Biochemist: The target is a tRNA-binding region from Alphaproteobacteria, possibly a single domain of its protein: MSEAATISWADFEKVDIRSGTIVEAVPFPEARKPAYKLKIDFGEKIGIKKSSAQITRHYTPEQLIGKQVMAVVNFPPRQIGPFMSEVLTLGMPDEDGEVVLAAIDKPVPNGGKLF

The starting nanobody, numbered sequentially rather than by an antibody scheme, is: QVQLQESGGGLVQPGGSLRLSCAASGRAFIGYDMGWFRQAPGKGREFVASISANGRTTDYTDSVKGRFTISRDNAKNTMYLQMNNLKPEDTATYYCARFESGEDPFKESYVDHWGQGTQVTVSS

Folding the sequences together gives this model.
């Protein structure tokens, strides 16, 4: 079925998803939709990366510092006004269309690969 | 599979009102920014209005500001366009549109699904 075609393991491996810890969260006033600018620590090999995320309804910056998240790290960087977004922080919408972060259940090392 | 179905178009006198609806099938509505575009005969399709996934950010083309209101009801998987004080230049086929996820501008190039269209005719 073309709309519901299955994927291969190789297709899944193309998307590089890593664990990281949020070390900075500040408002992003230049964004069209309410958002934070994040800095996320993905460990020594990958380093600290920047991301924008539309998570202002459910999260305060104070709640975000120290939180482990999942992000796609192998997209090309994207310029959003003056901000260069380097990774896609992962989440899903709740019933009101507000983003809820994909959580890491127990602590893991930063930079761990999702498989 | 995403399907978008518009309704609520029709023939109306100048100064009248219509309310367009866009019903989405499946789970392809919640979490997506949505919008309305229109196309008059012999013209290109143009942006009319957009609404963010959570319903709190809206945008309108200048010619409809103050007359049109976009809204959404996520529980019903439905988006609306309330059109007041209609003018002959609003005559067009109106299309429901779903945008790709992201922070990009609400442009036609970011539409990943279109509805079939509903005709609005404002007789002069």
């Amino acid at each position: 079925m073309s709309e519901a075609a299955t994927i291969s393991w190789a297709d899944f491996e193309k998307v590089d998803i890593r664990s990281g810890t949020i070390v900075e969260a500040v408002p992003f006033p230049e964004a069209r939709k309410p958002a934070y600018k994040l800095k996320i620590d993905f460990g020594e090999k990958i380093g600290i990366k920047k991301s924008s995320a539309q998570i202002t309804r459910h999260y305060t910056p104070e709640q975000l510092i120290g939180k482990q998240v999942m992000a796609v790290v192998n997209f090309p960087p994207r310029q959003i006004g003056p901000f260069m977004s380097e990774v896609l922080t992962l989440g899903m919408p709740d019933e009101d269309g507000e983003v809820v972060l994909a959580a890491i259940d127990k602590p893991v090392p930063n930079g761990g690969k999702l498989f | 599979q995403v399907q978008l179905q518009e309704s609520g178009g029709g023939l109306v006198q100048p100064g009248g009102s219509l309310r367009l609806s866009c019903a989405a099938s499946g789970r392809a509505f919640i979490g997506y920014d949505m919008g309305w575009f229109r196309q008059a005969p012999g013209k290109g399709r143009e942006f009319v209005a957009s609404i963010s996934a959570n319903g709190r950010t809206t945008d309108y083309t200048d010619s409809v500001k103050g007359r049109f209101t976009i809204s959404r009801d996520n529980a019903k998987n439905t988006m609306y366009l309330q059109m007041n004080n209609l003018k002959p230049e609003d005559t067009a086929t109106y299309y429901c549109a779903r945008f790709e996820s992201g922070e990009d501008p609400f442009k036609e190039s970011y539409v990943d699904h279109w509805g079939q269209g509903t005709q609005v005719t404002v007789s002069s």

How does it sit?

Structural biologist: Every structure and binding outcome here is computed rather than measured. In CDR1, Ile30 rests against the target's Pro93, and Asp33 forms a salt bridge with target Lys33. In CDR2, Thr57 also leans on that lysine, while Asn54 hydrogen-bonds to target Glu98. The nanobody's Arg56 pairs with Glu98 too, but lies near the like-charged target Arg57. In CDR3, Glu103 lies against target Ile80.

Biochemist: Ser109, in CDR3, has no steady contact with the target. Does S109E reduce binding?

Structural biologist: No, predicted binding holds. The glutamate finds no partner either, so its charge probably matters little there. We keep the starting sequence as the working design.

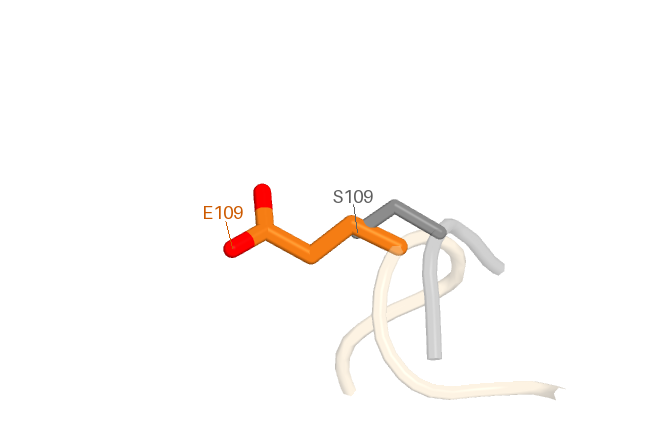
S109E, with no target residue close enough to draw; close-ups show old side chains in gray, new ones in orange and target residues in blue. In every panel, a dashed line is a polar contact in that particular model; some don't hold up in repeat predictions, and the text doesn't count them.

Biochemist: Ser52 in CDR2 grazes target Lys33, and Glu103 sits against target Ile80. What's the likely effect of S52W/E103H?

Structural biologist: Likely a large loss in binding, with no reliable pose. Tryptophan may crowd the lysine, but the histidine could also be responsible.

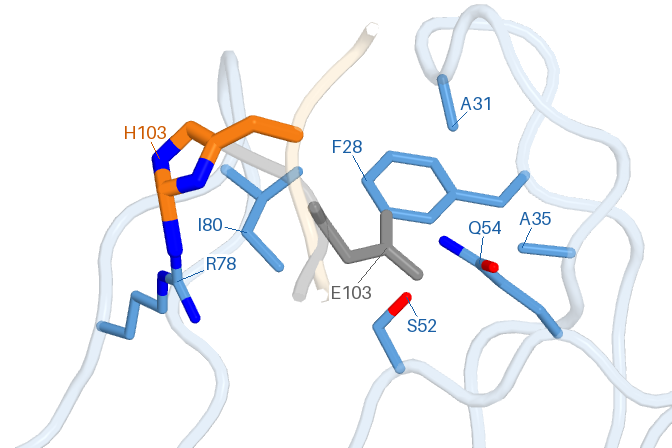
E103H, near target Gln54, Arg78 and Ile80.

Biochemist: Asp33 packs against target Lys33 and pairs with its charge. With D33E, would the binder hold on more firmly?

Structural biologist: No, far less firmly in the prediction, and its placement becomes uncertain. The charge is unchanged, so I suspect the extra methylene spoils a closely fitted salt bridge.

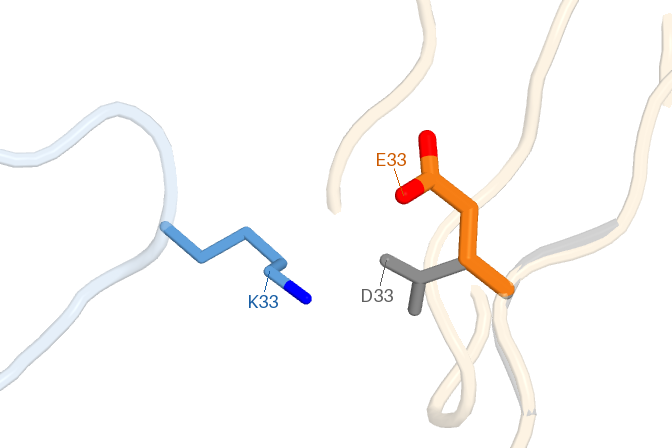
D33E overlaid on the earlier pose, with target Lys33.

Biochemist: In CDR2, Ala53 brushes target Asp96 and Gly97, while Arg56 bridges to target Glu98 near target Arg57. Does A53V/R56Y weaken or strengthen the grip?

Structural biologist: It weakens the predicted grip greatly, leaving no dependable pose. Tyrosine removes a possible repulsion but gives up the salt bridge, and valine adds bulk beside the target's loop. Either could be costly.

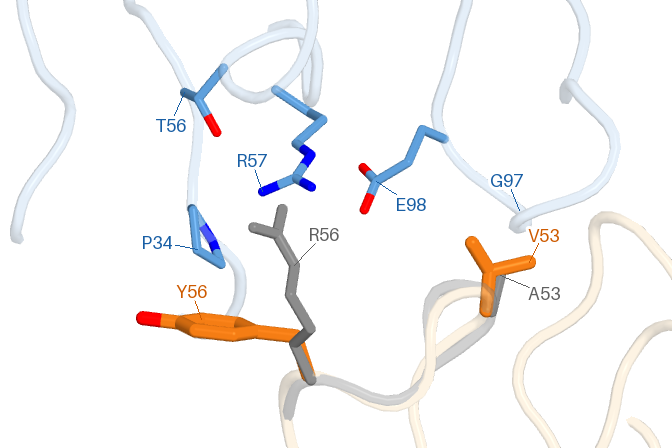
A53V/R56Y overlaid on the earlier pose, with target Arg57, Gly97 and Glu98.

Biochemist: Ile30 rests on target Pro93, and Asn54 hydrogen-bonds to target Glu98. Does I30L/N54S reduce binding?

Structural biologist: Yes, predicted binding falls, and the pose is unresolved. Leucine branches differently and serine has a shorter reach, so either contact might suffer.

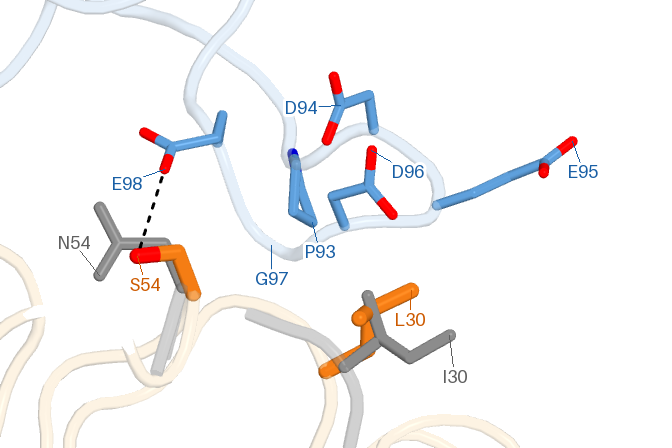
I30L/N54S, beside target Pro93 through Glu98.

Biochemist: Take Ala53, by target Asp96 and Gly97, together with Asn54, against target Glu98. What's the likely effect of A53H/N54R?

Structural biologist: Likely a loss, with no trustworthy placement. Arginine looks complementary to that acidic stretch, but two larger side chains may not fit. Their effects can't be separated here.

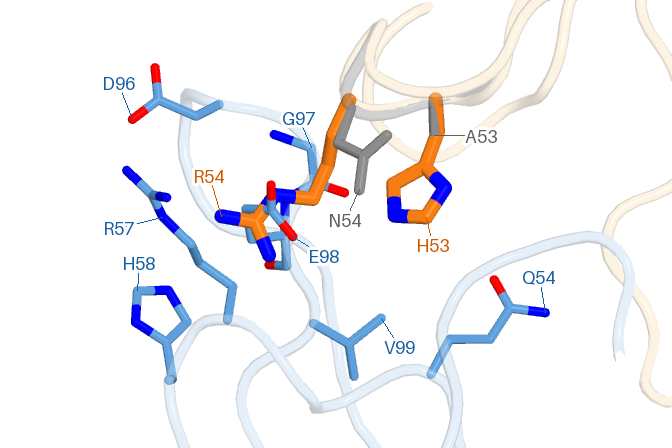
A53H/N54R overlaid on the earlier pose, with target Arg57, Asp96, Gly97 and Glu98.

Biochemist: Ala53 only skims target Asp96 and Gly97. With A53G alone, would the binder hold more firmly?

Structural biologist: Yes, more firmly, according to the model. Glycine keeps the same light contacts. Losing the methyl may relieve crowding or let CDR2 adopt a more suitable backbone shape. A53G enters the working design.

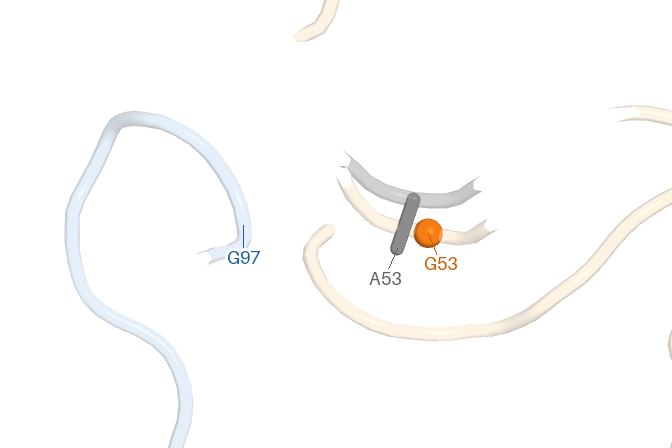
A53G, with target Gly97.

Biochemist: In that design, Glu103 lightly touches target Lys33, Gln54 and Arg78. Does E103T weaken or strengthen the grip?

Structural biologist: It weakens the modelled grip, and no clear pose emerges. One possibility is that CDR3 misses a negative charge near those basic residues.

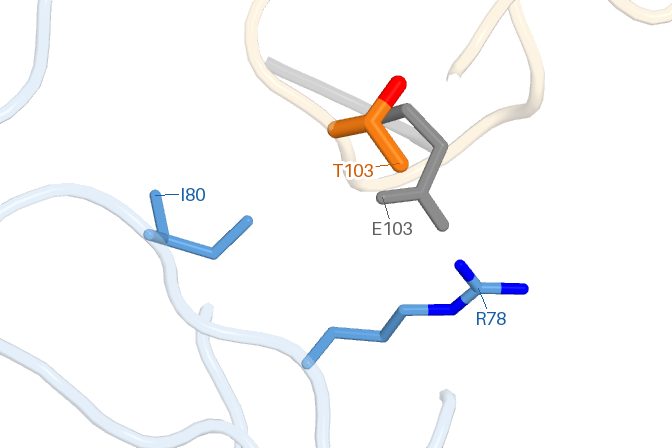
E103T, with target Arg78 and Ile80.

Biochemist: Next door, Gly102 makes no consistent target contact. Does G102D reduce binding?

Structural biologist: No, computed binding holds. Aspartate brushes target Lys33 and Gln54 without forming a salt bridge, which may be why it adds nothing. Gly102 stays.

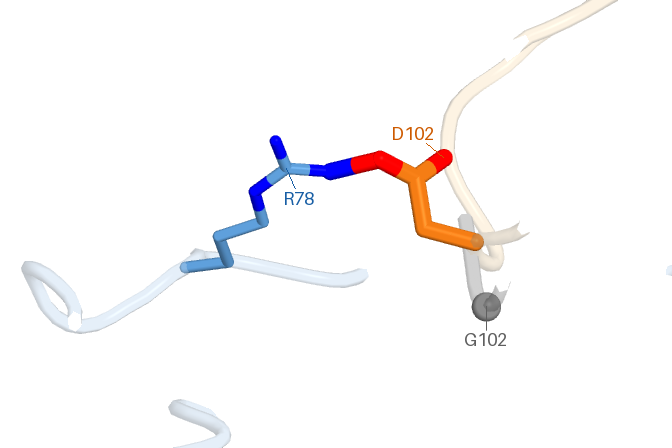
G102D, with target Arg78.

Biochemist: Ala28, in CDR1, also lacks a steady target contact. What's the likely effect of A28D?

Structural biologist: Likely a gain in binding. Aspartate has no steady partner either, so the contacts don't explain it. A28D joins A53G in the working design.

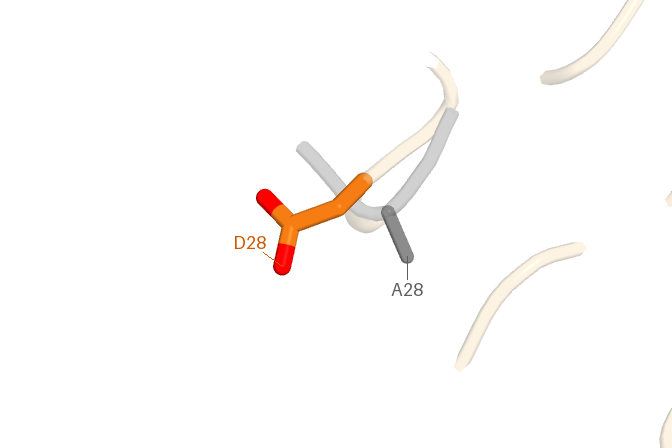
A28D, with no target residue close enough to draw.

Biochemist: Thr58, in CDR2, doesn't regularly touch the target. With T58I, would the binder hold more firmly?

Structural biologist: No, about as firmly as before in the prediction. Isoleucine stays out of contact too, so its hydrophobic surface presumably has nothing to bury against. We keep threonine.

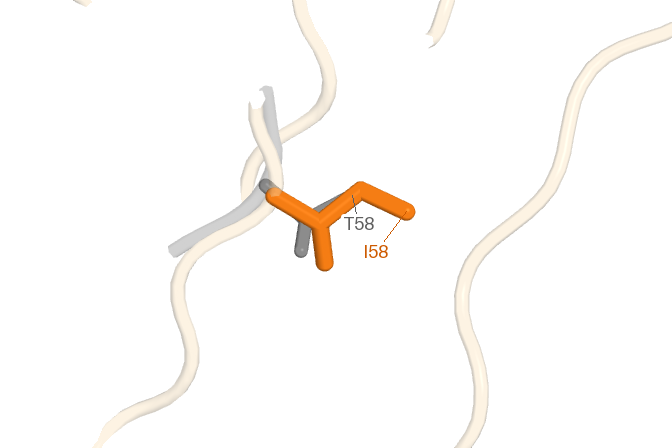
T58I, with no target residue close enough to draw.

Biochemist: Pro105, in CDR3, grazes target Arg32 and Lys33. Does P105L weaken or strengthen the grip?

Structural biologist: Neither, the predicted grip is essentially unchanged. Leucine skims Arg32, and the nanobody's Asp104 gains hydrogen bonds to the backbone of target Arg32 and Lys33. The proline ring seems dispensable, but those new bonds bring no net benefit, and the edit is set aside.

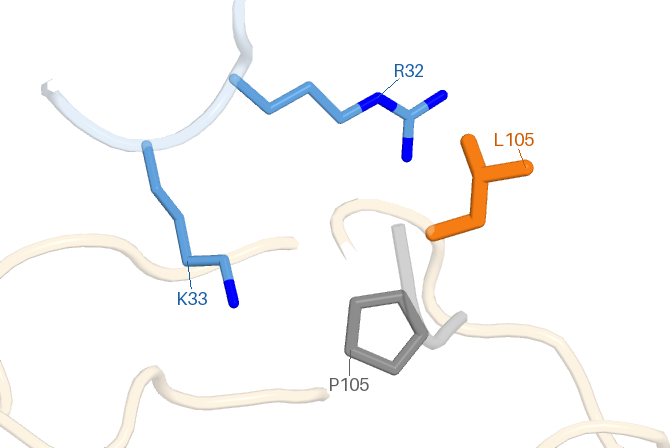
P105L, with target Arg32 and Lys33.

Biochemist: The nanobody's Ser52 now sits snugly against target Lys33. Does S52D reduce binding?

Structural biologist: Yes, predicted binding drops sharply, with no settled pose. An acid beside a lysine sounds attractive, but the binder's Asp33 already pairs with it. As with the tryptophan variant, there may be too little room for anything larger than serine.

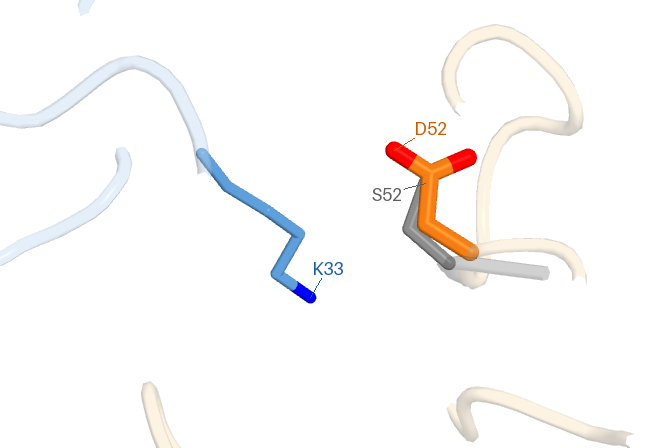
S52D, with target Lys33.

Biochemist: Gly53 lightly contacts target Asp96 and Gly97. What's the likely effect of G53S?

Structural biologist: Likely a large loss, and the model can't place the binder reliably. Together with the alanine comparison, that suggests even a small side chain is unwelcome here.

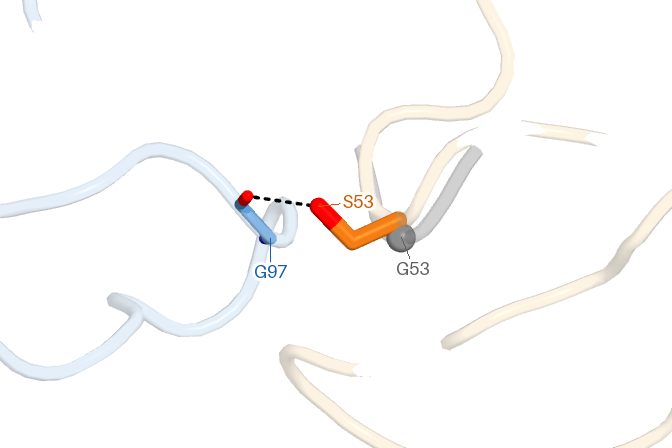
G53S, with target Gly97.

Biochemist: Ile30 now skims target Pro93, Asp94, Glu95 and Gly97. With I30Y, would the binder hold more firmly?

Structural biologist: No, it is predicted to hold far less firmly, without a convincing pose. Light contact needn't mean spare room, and the aromatic ring may be too large for this spot.

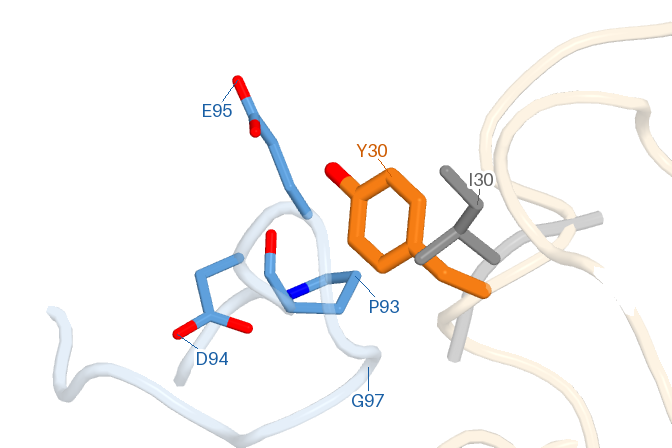
I30Y overlaid on the earlier pose, with target Pro93, Asp94, Glu95 and Gly97.

Biochemist: Back to Gly53, beside target Asp96 and Gly97. Does G53H weaken or strengthen the grip?

Structural biologist: It greatly weakens the computed grip, and the pose is again uncertain. An imidazole ring probably can't fit where CDR2 approaches the target's loop.

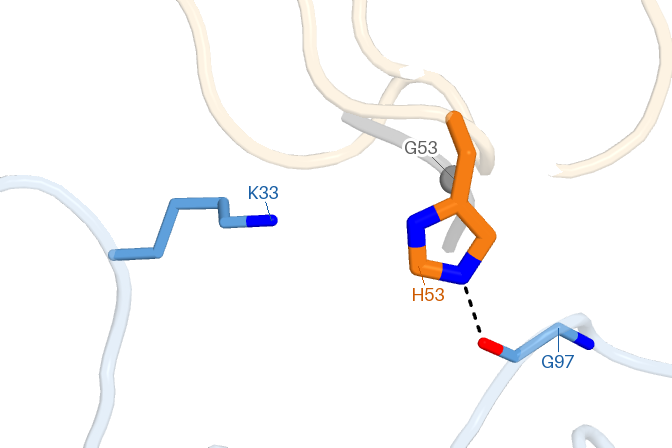
G53H, with target Lys33 and Gly97.

Biochemist: Gly53 has those same neighbors, and Glu103 lies against target Ile80. Does G53A/E103S reduce binding?

Structural biologist: Yes, heavily in the prediction, with no reliable placement. Alanine undoes an earlier gain, and serine removes both reach and charge from CDR3. Both may contribute.

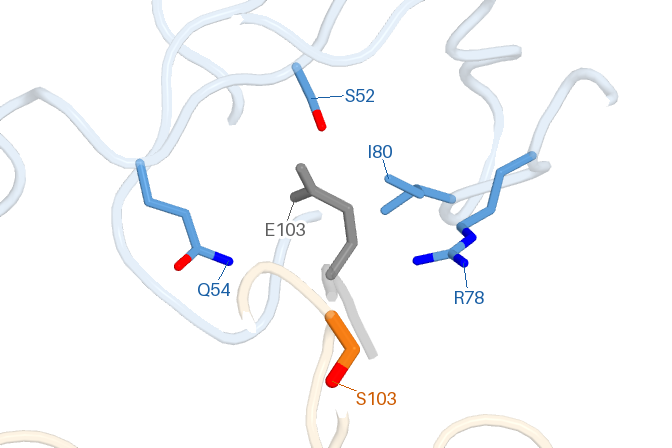
E103S, with target Gln54, Arg78 and Ile80.

Biochemist: With Glu103 against target Ile80 and Pro105 brushing target Arg32 and Lys33, what's the likely effect of E103T/P105D?

Structural biologist: Likely a gain. Asp105 forms a salt bridge with target Arg32, and Thr103 makes backbone hydrogen bonds with target Lys33 and Gln54. The binder's Gly102 gains a backbone hydrogen bond with target Arg78, while its Asp104 packs against target Ala31 and hydrogen-bonds to the Arg32 backbone.

E103T without P105D is unfavorable in the earlier design, so moving the negative charge along the loop may be what lets CDR3 settle. No variant tests P105D alone, so the credit belongs to the pair. Both enter the working design.

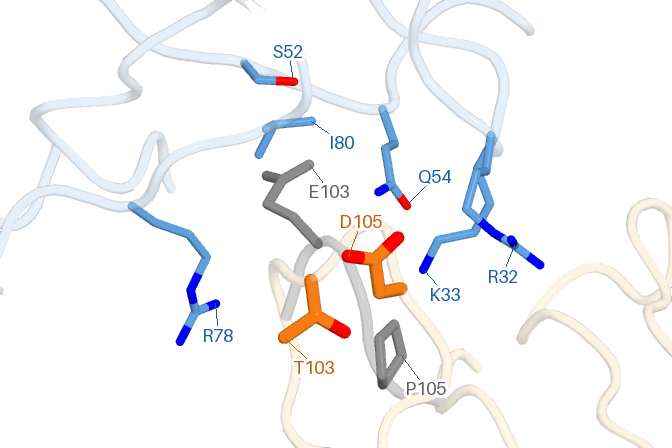
E103T/P105D, with target Arg32, Lys33, Gln54, Arg78 and Ile80.

Biochemist: Ile30 still grazes target Pro93, Asp94, Glu95 and Gly97. With I30P, would the binder hold more firmly?

Structural biologist: No, far less firmly in the model. Proline packs against target Glu95, but over in CDR3, Thr103 loses its backbone hydrogen bond with target Gln54. Constraining CDR1 may shift how the whole nanobody sits. Ile30 stays.

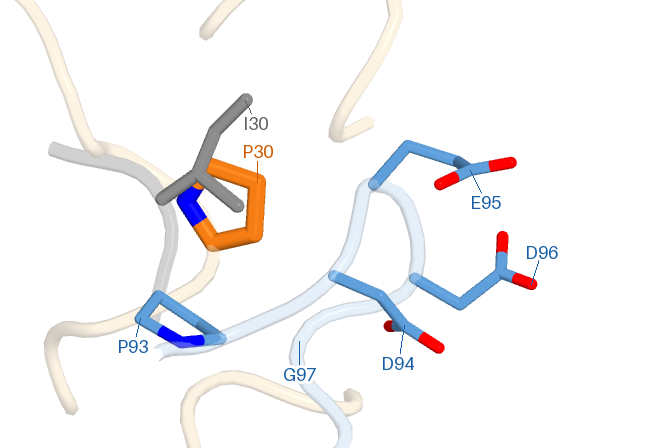
I30P, beside target Pro93 through Gly97.

Biochemist: Which design comes out best overall?

Structural biologist: The one carrying A28D/A53G/E103T/P105D. Its predicted binding is far better than the start's, though confidence in the interface is only moderate. Its sequence is: QVQLQESGGGLVQPGGSLRLSCAASGRDFIGYDMGWFRQAPGKGREFVASISGNGRTTDYTDSVKGRFTISRDNAKNTMYLQMNNLKPEDTATYYCARFESGTDDFKESYVDHWGQGTQVTVSS

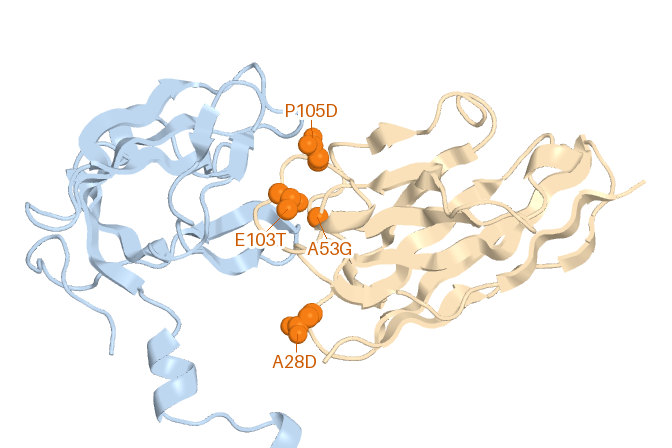
The final complex, with the target in pale blue, the binder in pale orange and side chains that differ from the start as orange spheres.

Biochemist: So what does this target want from a binder?

Structural biologist: The predictions favor well-placed acids facing its basic residues. The binder's Asp33 pairs with target Lys33, Asp59 and Asp105 with target Arg32, and Glu100 with target Arg78. Length appears to count as well as charge, since glutamate is a poor substitute at binder position 33, and an extra acid at position 52 is unfavorable.

Around those salt bridges, the binder's Thr57 packs on target Lys33, and Gly102 and Thr103 make backbone hydrogen bonds, with threonine favored only alongside Asp105. Its Asp104 nestles against target Ala31, Arg32 and Ile80 and hydrogen-bonds to the target's backbone. The target's Glu98 takes a hydrogen-bond donor and a positive charge, supplied by Asn54 and Arg56, although neither is edited alone.

Elsewhere on the binder, the predictions favor glycine at 53, serine at 52, isoleucine at 30 and, for reasons the contacts don't reveal, aspartate at 28. The substitutions at 58 and 109, away from the target, make little difference. Above all, they favor avoiding added bulk at 52 and 53, and tyrosine or proline at 30.